Target, a DUF1330 domain-containing protein from Actinomycetota: MSNGPTREQVVRYVEDSERILGEVVMLNLLKFRERAESVDGGTGKDSYGRYGEVALKKIAERGGTVVWSGTPDQVFIGDEDVNDWDMVVLVAYPNRAAFLEMVADPEYQEGHRDREGGLARTALLAMTPGEGFAAIDEGKGIR

Starting minibinder: DDDDDDEEEEDERRVFEILARLLKRKLEQIDDGLSDEERRRAIRRAIINFPRTYPLLLKLLRQSQ

This is the structural model for those sequences.
């Protein structure tokens, strides 16, 4: 199974970009390979880190912000095999189109191989911020 | 299969149409208070995103089959 989106997921995201005009938060669930699939070697986390340096720059250029990141220490509820993620990252963008424009950036695309080489498994959820958490804004955040 | 090809072409058309409308909306919202130079820069930025985003989406639509 590919780590990329299906046709239906792509179409749905583009449709939502027109229907849902506000901010989007992308939930990244990441499982690293033990060893990178790259010439430089190292761990999968090392490879993802190289991509991350490029990605952080491109996120910022499109008005995005990493609003939270963390390392899961325990699956407290749920199937451990399905939920054994190594890292969780929440990235906010001002709108759904900004995410697409970032991904389409040629410099982002150059770094994408380090992402692929670093990840054994991933999930990416596009989320509308909740009203009570407009809210995720501690006076400084997503609008 | 012919049915799969028809769905792919329809999806590609739908994506194009939505991106075009989003570009139109973005261009219509460029005004008020900007200098002529600032406005020209905003227009160029908006226009350049379309020829980058649409080919990426086409690639994703075709590869996910």
């Amino acid at each position: 199974m590919s780590n990329g989106p299906t046709r239906e997921q792509v179409v749905r995201y583009v449709e939502d970009s027109e229907r849902i005009l506000g901010e989007v938060v992308m939930l990244n669930l990441l499982k690293f390979r033990e060893r990178a699939e790259s010439v430089d070697g190292g761990t999968g986390k090392d490879s993802y880190g190289r991509y991350g340096e490029v990605a952080l720059k491109k996120i910022a250029e499109r008005g995005g912000t990493v609003v939270w990141s963390g390392t899961p220490d325990q699956v407290f509820i749920g199937d451990e095999d399905v939920n054994d993620w190594d890292m969780v990252v929440l990235v906010a963008y001002p709108n759904r189109a900004a995410f697409l424009e970032m991904v389409a950036d040629p410099e982002y695309q150059e770094g994408h191989r380090d992402r692929e080489g670093g990840l054994a498994r991933t999930a990416l959820l596009a989320m509308t911020p909740g009203e009570g958490f407009a809210a995720i804004d501690e006076g400084k955040g997503i609008r | 299969d012919d049915d799969d090809d028809d769905e792919e072409e329809e999806d590609e058309r739908r994506v194009f149409e939505i991106l075009a409308r989003l570009l139109k909306r973005k261009l219509e919202q460029i005004d008020d208070g900007l200098s002529d130079e600032e406005r020209r820069r905003a227009i160029r930025r908006a226009i350049i995103n379309f020829p980058r985003t649409y080919p990426l989406l086409l690639k994703l639509l075709r590869q996910s089959q």

The site is mostly helical. The binder's first helix lies along target Arg7, Val11, Val14, Glu15 and Glu18, while its second reaches target Val10, Arg62 and the stretch from Glu101 to Pro106. All structures and binding effects here are computed, not measured. Each mutant is compared with the parent, the best design up to that point.

## Mutant 1

Changing binder Arg21 to Glu is expected to reduce affinity sharply. In the parent, this first-helix arginine forms a salt bridge with target Glu18. The mutant cannot be placed reliably, probably because an attractive pair becomes two opposing acids.

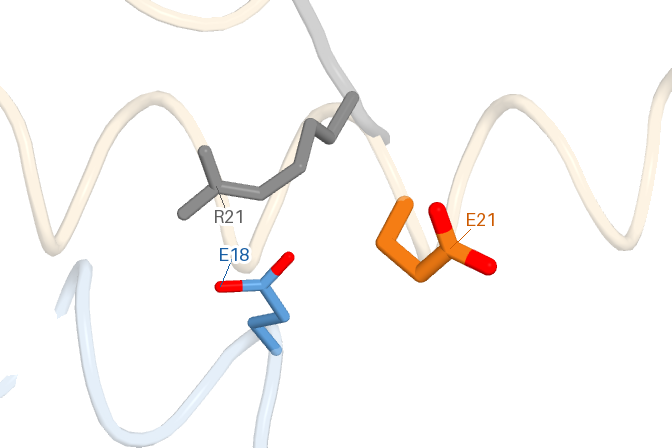
Arg21 to Glu, overlaid on the parent's pose near target Glu18, with the old side chain gray, the new one orange and target residues blue. Throughout, dashed lines are the polar contacts of just the one model drawn; only those that persist from model to model count as bonds in the text.

## Mutant 2

Together, binder Ile18 to Val and Ser64 to Asn are predicted to be deleterious. Ile18 rests against target Val14, Glu15 and Glu18, while Ser64, in the tail, touches target Thr6 and hydrogen-bonds to the backbone of target Arg7. The mutant's pose is uncertain. Valine may reach less far, or asparagine may fit the backbone contact poorly.

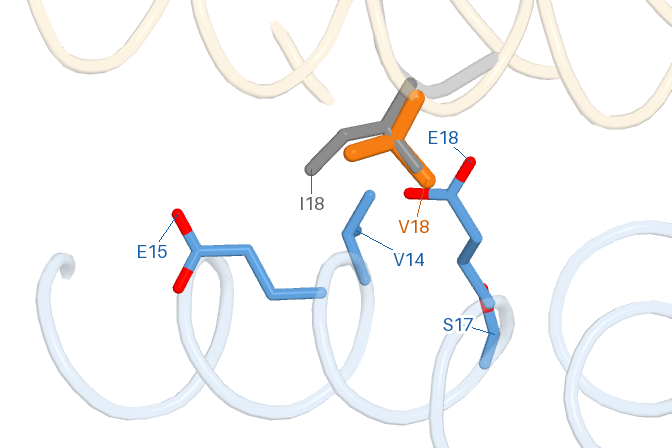
Ile18 to Val, with target Val14, Glu15, Ser17 and Glu18.

## Mutant 3

Binder Glu8 to Asp with Leu61 to Phe is predicted to be highly damaging. Glu8 only grazes target Arg7, whereas Leu61, on the second helix, sits against target Arg7 and Val10. No dependable binding mode emerges. Crowding by the rigid ring is plausible, though the shorter acid may contribute.

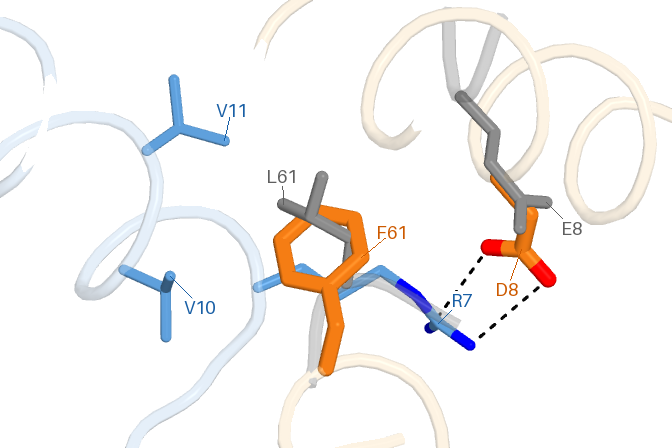
Leu61 to Phe and Glu8 to Asp, with target Arg7, Val10 and Val11.

## Mutant 4

Pairing binder Glu8 to Gln with Arg14 to Gln is expected to reduce affinity greatly. Glu8 makes little contact, but Arg14 lies against target Glu15 and forms a salt bridge with it. Both edits remove a charge, and the lost bridge is the likelier reason the model no longer settles on a pose.

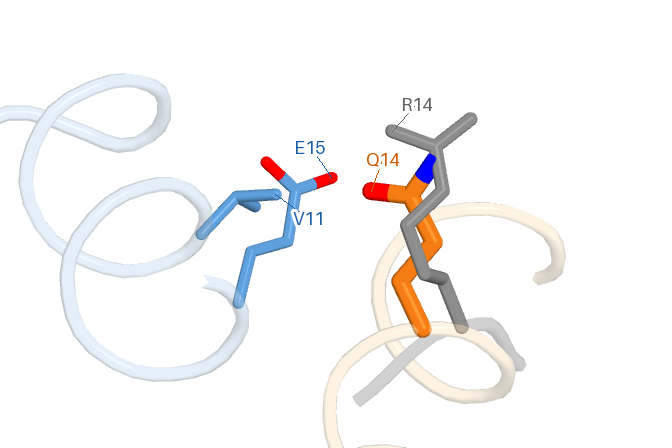
Arg14 to Gln, overlaid on the parent's pose near target Val11 and Glu15.

## Mutant 5

For binder Glu7 to Ser with Leu22 to Tyr, the predicted effect is strongly deleterious. Glu7 just brushes target Arg7, and Leu22 nestles against target Ser17 and Glu18. The new arrangement is unresolved. Tyrosine may be too large for this spot, and serine also removes a negative charge near the target arginine.

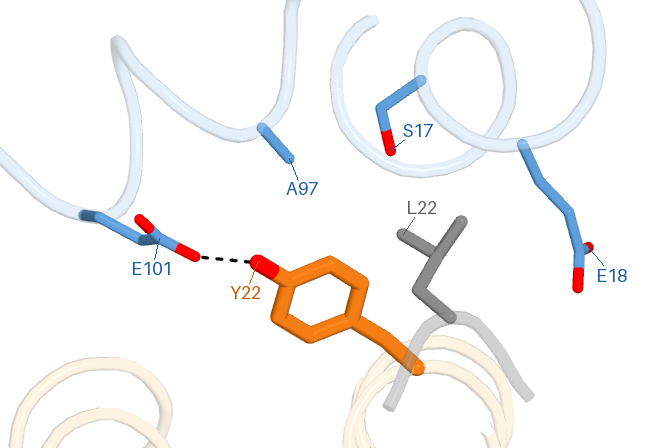
Leu22 to Tyr, with target Ser17, Glu18, Ala97 and Glu101.

## Mutant 6

Binder Arg21 to Tyr is predicted to be very damaging. The salt bridge to target Glu18 is again impossible, and the complex is poorly defined. Since an uncharged residue also fares badly here, repulsion alone seems insufficient to explain the glutamate result: the positive charge itself probably matters.

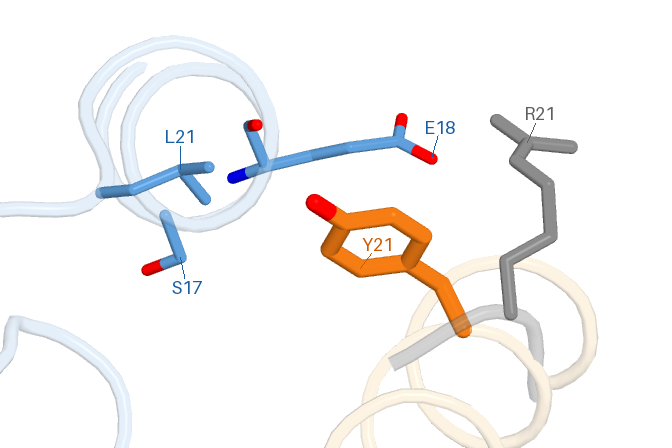
Arg21 to Tyr, overlaid on the parent's pose near target Ser17, Glu18 and Leu21.

## Mutant 7

Binder Leu22 to Ile with Thr53 to Val is expected to enhance affinity. Ile22 keeps leucine's contacts with target Ser17 and Glu18. On the second helix, Thr53 only skims target Leu100, Glu101 and Ala104, while Val53 settles against the first two. Binder Arg25 also gains a hydrogen bond to the backbone of target Glu18.

Swapping a hydroxyl for a methyl plausibly suits the neighbouring target leucine, although neither edit is tested alone. Both are carried forward in the new parent.

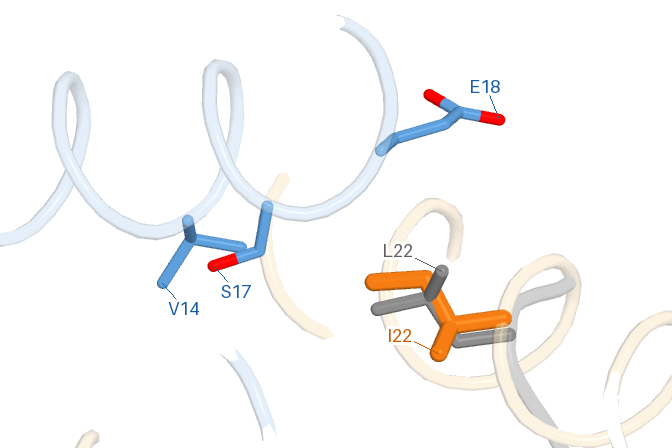
Leu22 to Ile, with target Val14, Ser17 and Glu18.

## Mutant 8

Combining binder Arg14 to Val and Val15 to Ala is predicted to be severely deleterious. The first edit gives up the salt bridge to target Glu15, and the second shortens a side chain that leans on target Val14. Either loss could explain why no convincing complex is found.

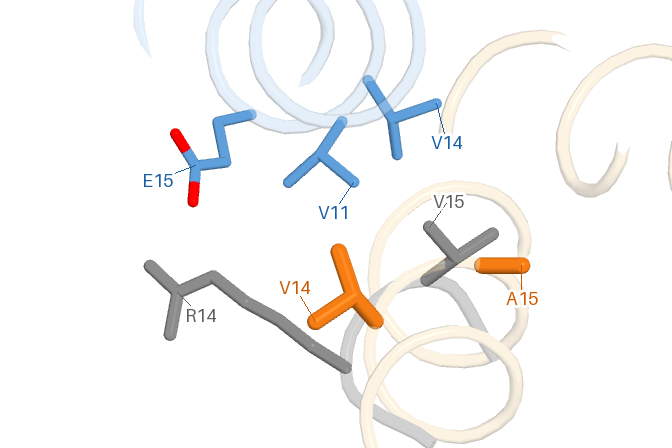
Arg14 to Val and Val15 to Ala, overlaid on the parent's pose near target Val11, Val14 and Glu15.

## Mutant 9

Binder Asp11 to Leu is expected to reduce affinity substantially. This first-helix aspartate touches target Arg7 and Val11 and makes a salt bridge with the arginine. Leucine might suit the valine, but it cannot pair with a charge, and the mutant's placement becomes unreliable.

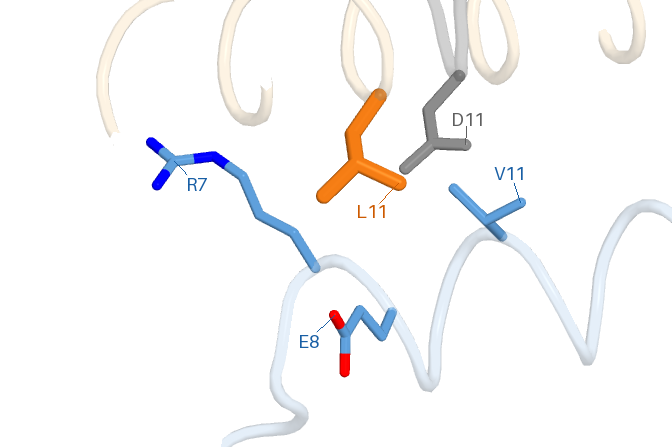
Asp11 to Leu, with target Arg7, Glu8 and Val11.

## Mutant 10

The edit of binder Asp11 to Asn is predicted to be strongly damaging. Asparagine keeps nearly the same size and can still form hydrogen bonds, yet it too leaves the pose in doubt. Taken with leucine, this suggests that the position needs a negative charge opposite target Arg7.

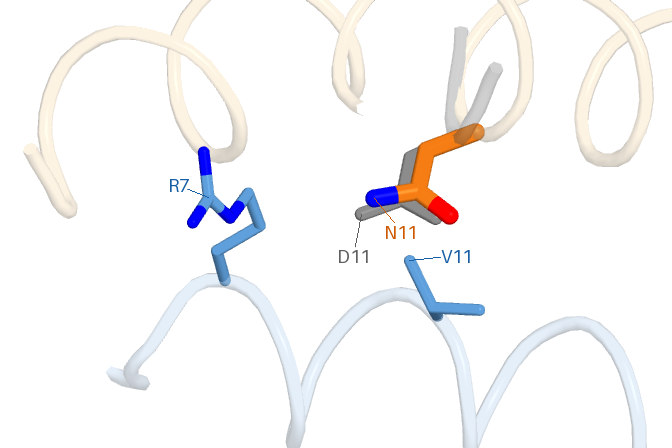
Asp11 to Asn, with target Arg7 and Val11.

## Mutant 11

Binder Leu56 to Thr is predicted to be tolerated, with little change either way. On the second helix, leucine covers target Val103 and Ala104, while threonine reaches only Ala104. Binder Leu19 gains contact with target Val14, binder Leu57 shifts from that valine to target Val10, and binder Arg21 loses some packing against target Glu18. These changes may offset one another. The parent keeps Leu56.

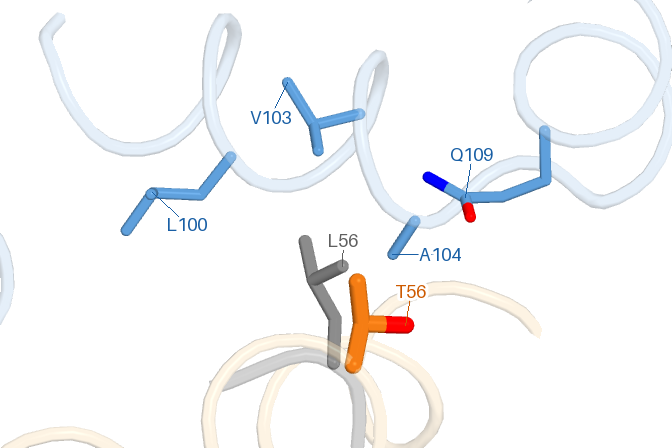
Leu56 to Thr, with target Leu100, Val103, Ala104 and Gln109.

## Mutant 12

With binder Arg52 to Gln and Leu61 to Phe, affinity is expected to fall steeply. Arg52 rests on target Pro106 but lies near the like-charged target Arg62. Any relief from removing that repulsion is not enough to yield a credible pose. Phe61 has now appeared in two poorly rated pairs, which casts suspicion on a ring beside target Arg7 and Val10 without isolating it.

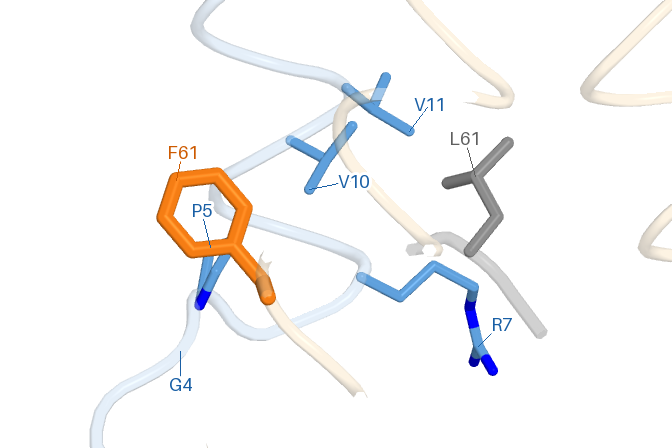
Leu61 to Phe, overlaid on the parent's pose near target Gly4, Pro5, Arg7, Val10 and Val11.

## Mutant 13

Binder Asn49 to Asp is predicted to be beneficial. In the parent, this second-helix asparagine lies against target Glu101, whereas aspartate forms a salt bridge with target Arg62. The two side chains are almost the same shape, so the added charge is the likely source of the gain. Asp49 joins Ile22 and Val53 in the parent.

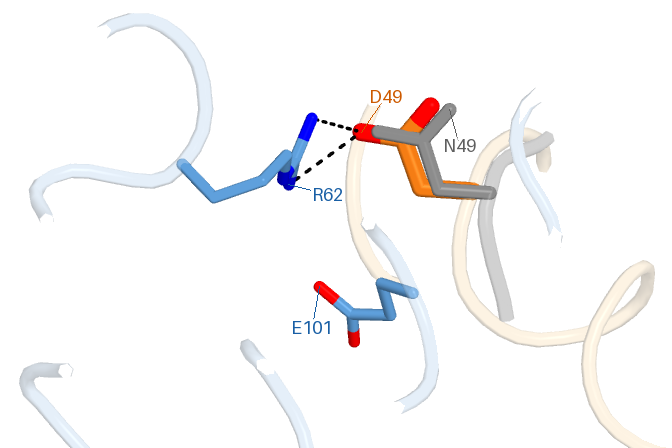
Asn49 to Asp, with target Arg62 and Glu101.

## Mutant 14

Binder Leu19 to Phe with Lys26 to Met is expected to reduce affinity markedly. Leu19 contacts target Val14, and Lys26, further along the first helix, forms a salt bridge with target Glu101. The mutant has no well-supported pose. Methionine retains a long chain but drops the charge, and phenylalanine may crowd the valine.

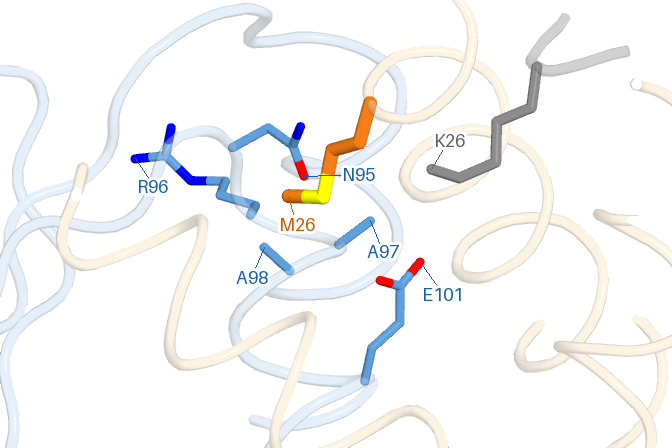
Lys26 to Met, overlaid on the parent's pose near target Asn95, Arg96, Ala97, Ala98 and Glu101.

## Mutant 15

The edits of binder Val53 to Tyr and Leu56 to Ile are together predicted to be highly deleterious. Val53 fits against target Leu100 and Glu101, and Leu56 against target Val103 and Ala104. Where the mutant sits is unclear. Position 56 has already accepted threonine, which branches as isoleucine does, so the bulk of Tyr53 is the stronger suspect.

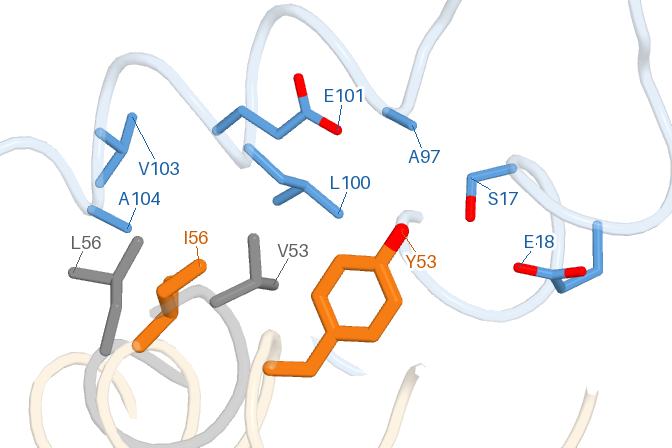
Val53 to Tyr and Leu56 to Ile, with target Ser17, Glu18, Ala97, Leu100, Glu101, Val103 and Ala104.

## Mutant 16

Binder Glu8 to Val with Leu57 to Ala is predicted to be advantageous. Valine lies against target Arg7, which glutamate hardly reached. Alanine gives up leucine's contact with target Val10 and makes no consistent one of its own, and binder Arg52 is again close to the like-charged target Arg62.

The contacts explain the gain only in part. Val8 may add useful packing, or Ala57 may let the helix sit more comfortably. Both edits pass into the parent.

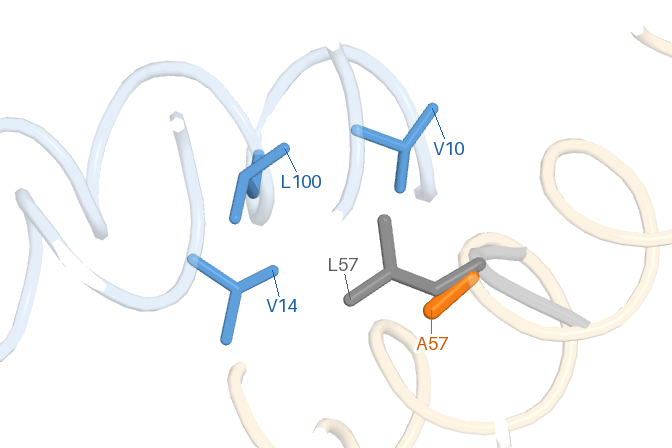
Leu57 to Ala, with target Val10, Val14 and Leu100.

## Mutant 17

A large drop in affinity is expected for binder Glu10 to Ala with Asp11 to Leu. Glu10 has no lasting contact with the target, while Asp11 still pairs with target Arg7. The binding mode becomes uncertain, as it did with Leu11 alone, so losing that salt bridge is probably explanation enough.

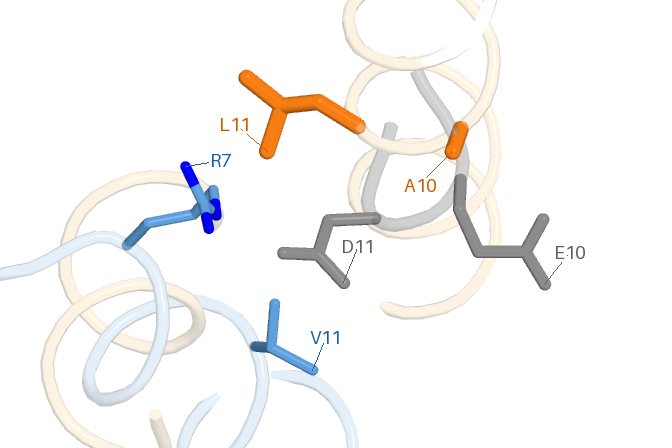
Asp11 to Leu and Glu10 to Ala, overlaid on the parent's pose near target Arg7 and Val11.

## Mutant 18

Binder Leu19 to Arg is predicted to be severely damaging. Leucine offers target Val14 a nonpolar partner, and with arginine the model finds no trustworthy fit. A long, charged side chain is probably hard to accommodate here. The earlier pair containing Phe19 is also consistent with limited room.

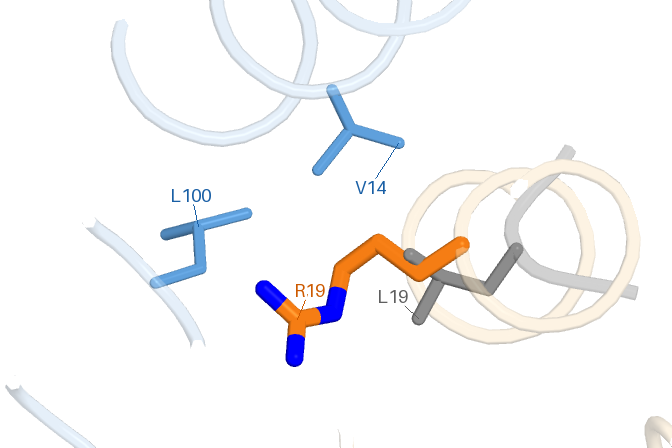
Leu19 to Arg, overlaid on the parent's pose near target Val14 and Leu100.

## Design and target preferences

The best design is mutant 16: DDDDDDEVEEDERRVFEILARILKRKLEQIDDGLSDEERRRAIRRAIIDFPRVYPLALKLLRQSQ

It carries Glu8 to Val, Leu22 to Ile, Asn49 to Asp, Thr53 to Val and Leu57 to Ala. Its interface is modelled with confidence, and it is predicted to bind far better than the starting design.

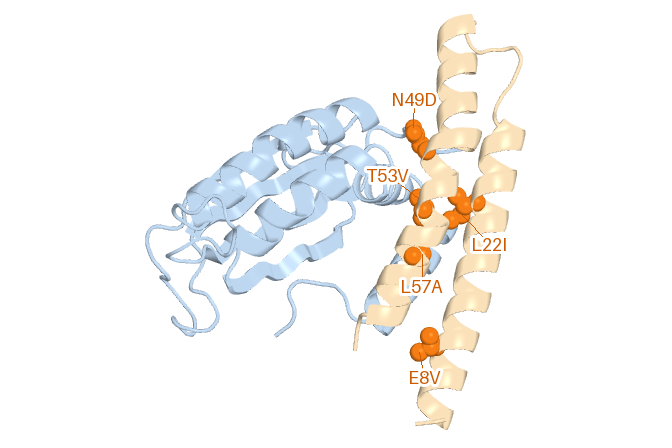
The whole final complex, with the target pale blue, the binder pale orange and side chains that differ from the start as orange spheres.

The predictions favor matched charges. The clearest evidence is for binder Asp11 opposite target Arg7, binder Arg21 opposite target Glu18, and binder Asp49 opposite target Arg62, even with target Glu101 nearby. Binder Arg14 and Lys26, facing target Glu15 and Glu101, also look worth keeping, though they were changed only in pairs.

Between these charges, the predictions favor aliphatic side chains of modest size. Binder Val15, Ile18 and Leu19 gather around target Val14, and binder Ile22 meets target Ser17 and Glu18. Binder Val53 lies on target Leu100, while binder Leu60 and Leu61 cover target Val10. Binder position 56 accepts threonine, and position 57 can shrink to alanine, at least alongside Val8.

The changes to avoid are neutralizing or reversing the salt-bridging residues and putting arginine at binder position 19. Aromatic substitutions also deserve caution: every mutant with a new ring at binder position 19, 21, 22, 53 or 61 is predicted to bind far worse, although only Tyr21 was tested alone.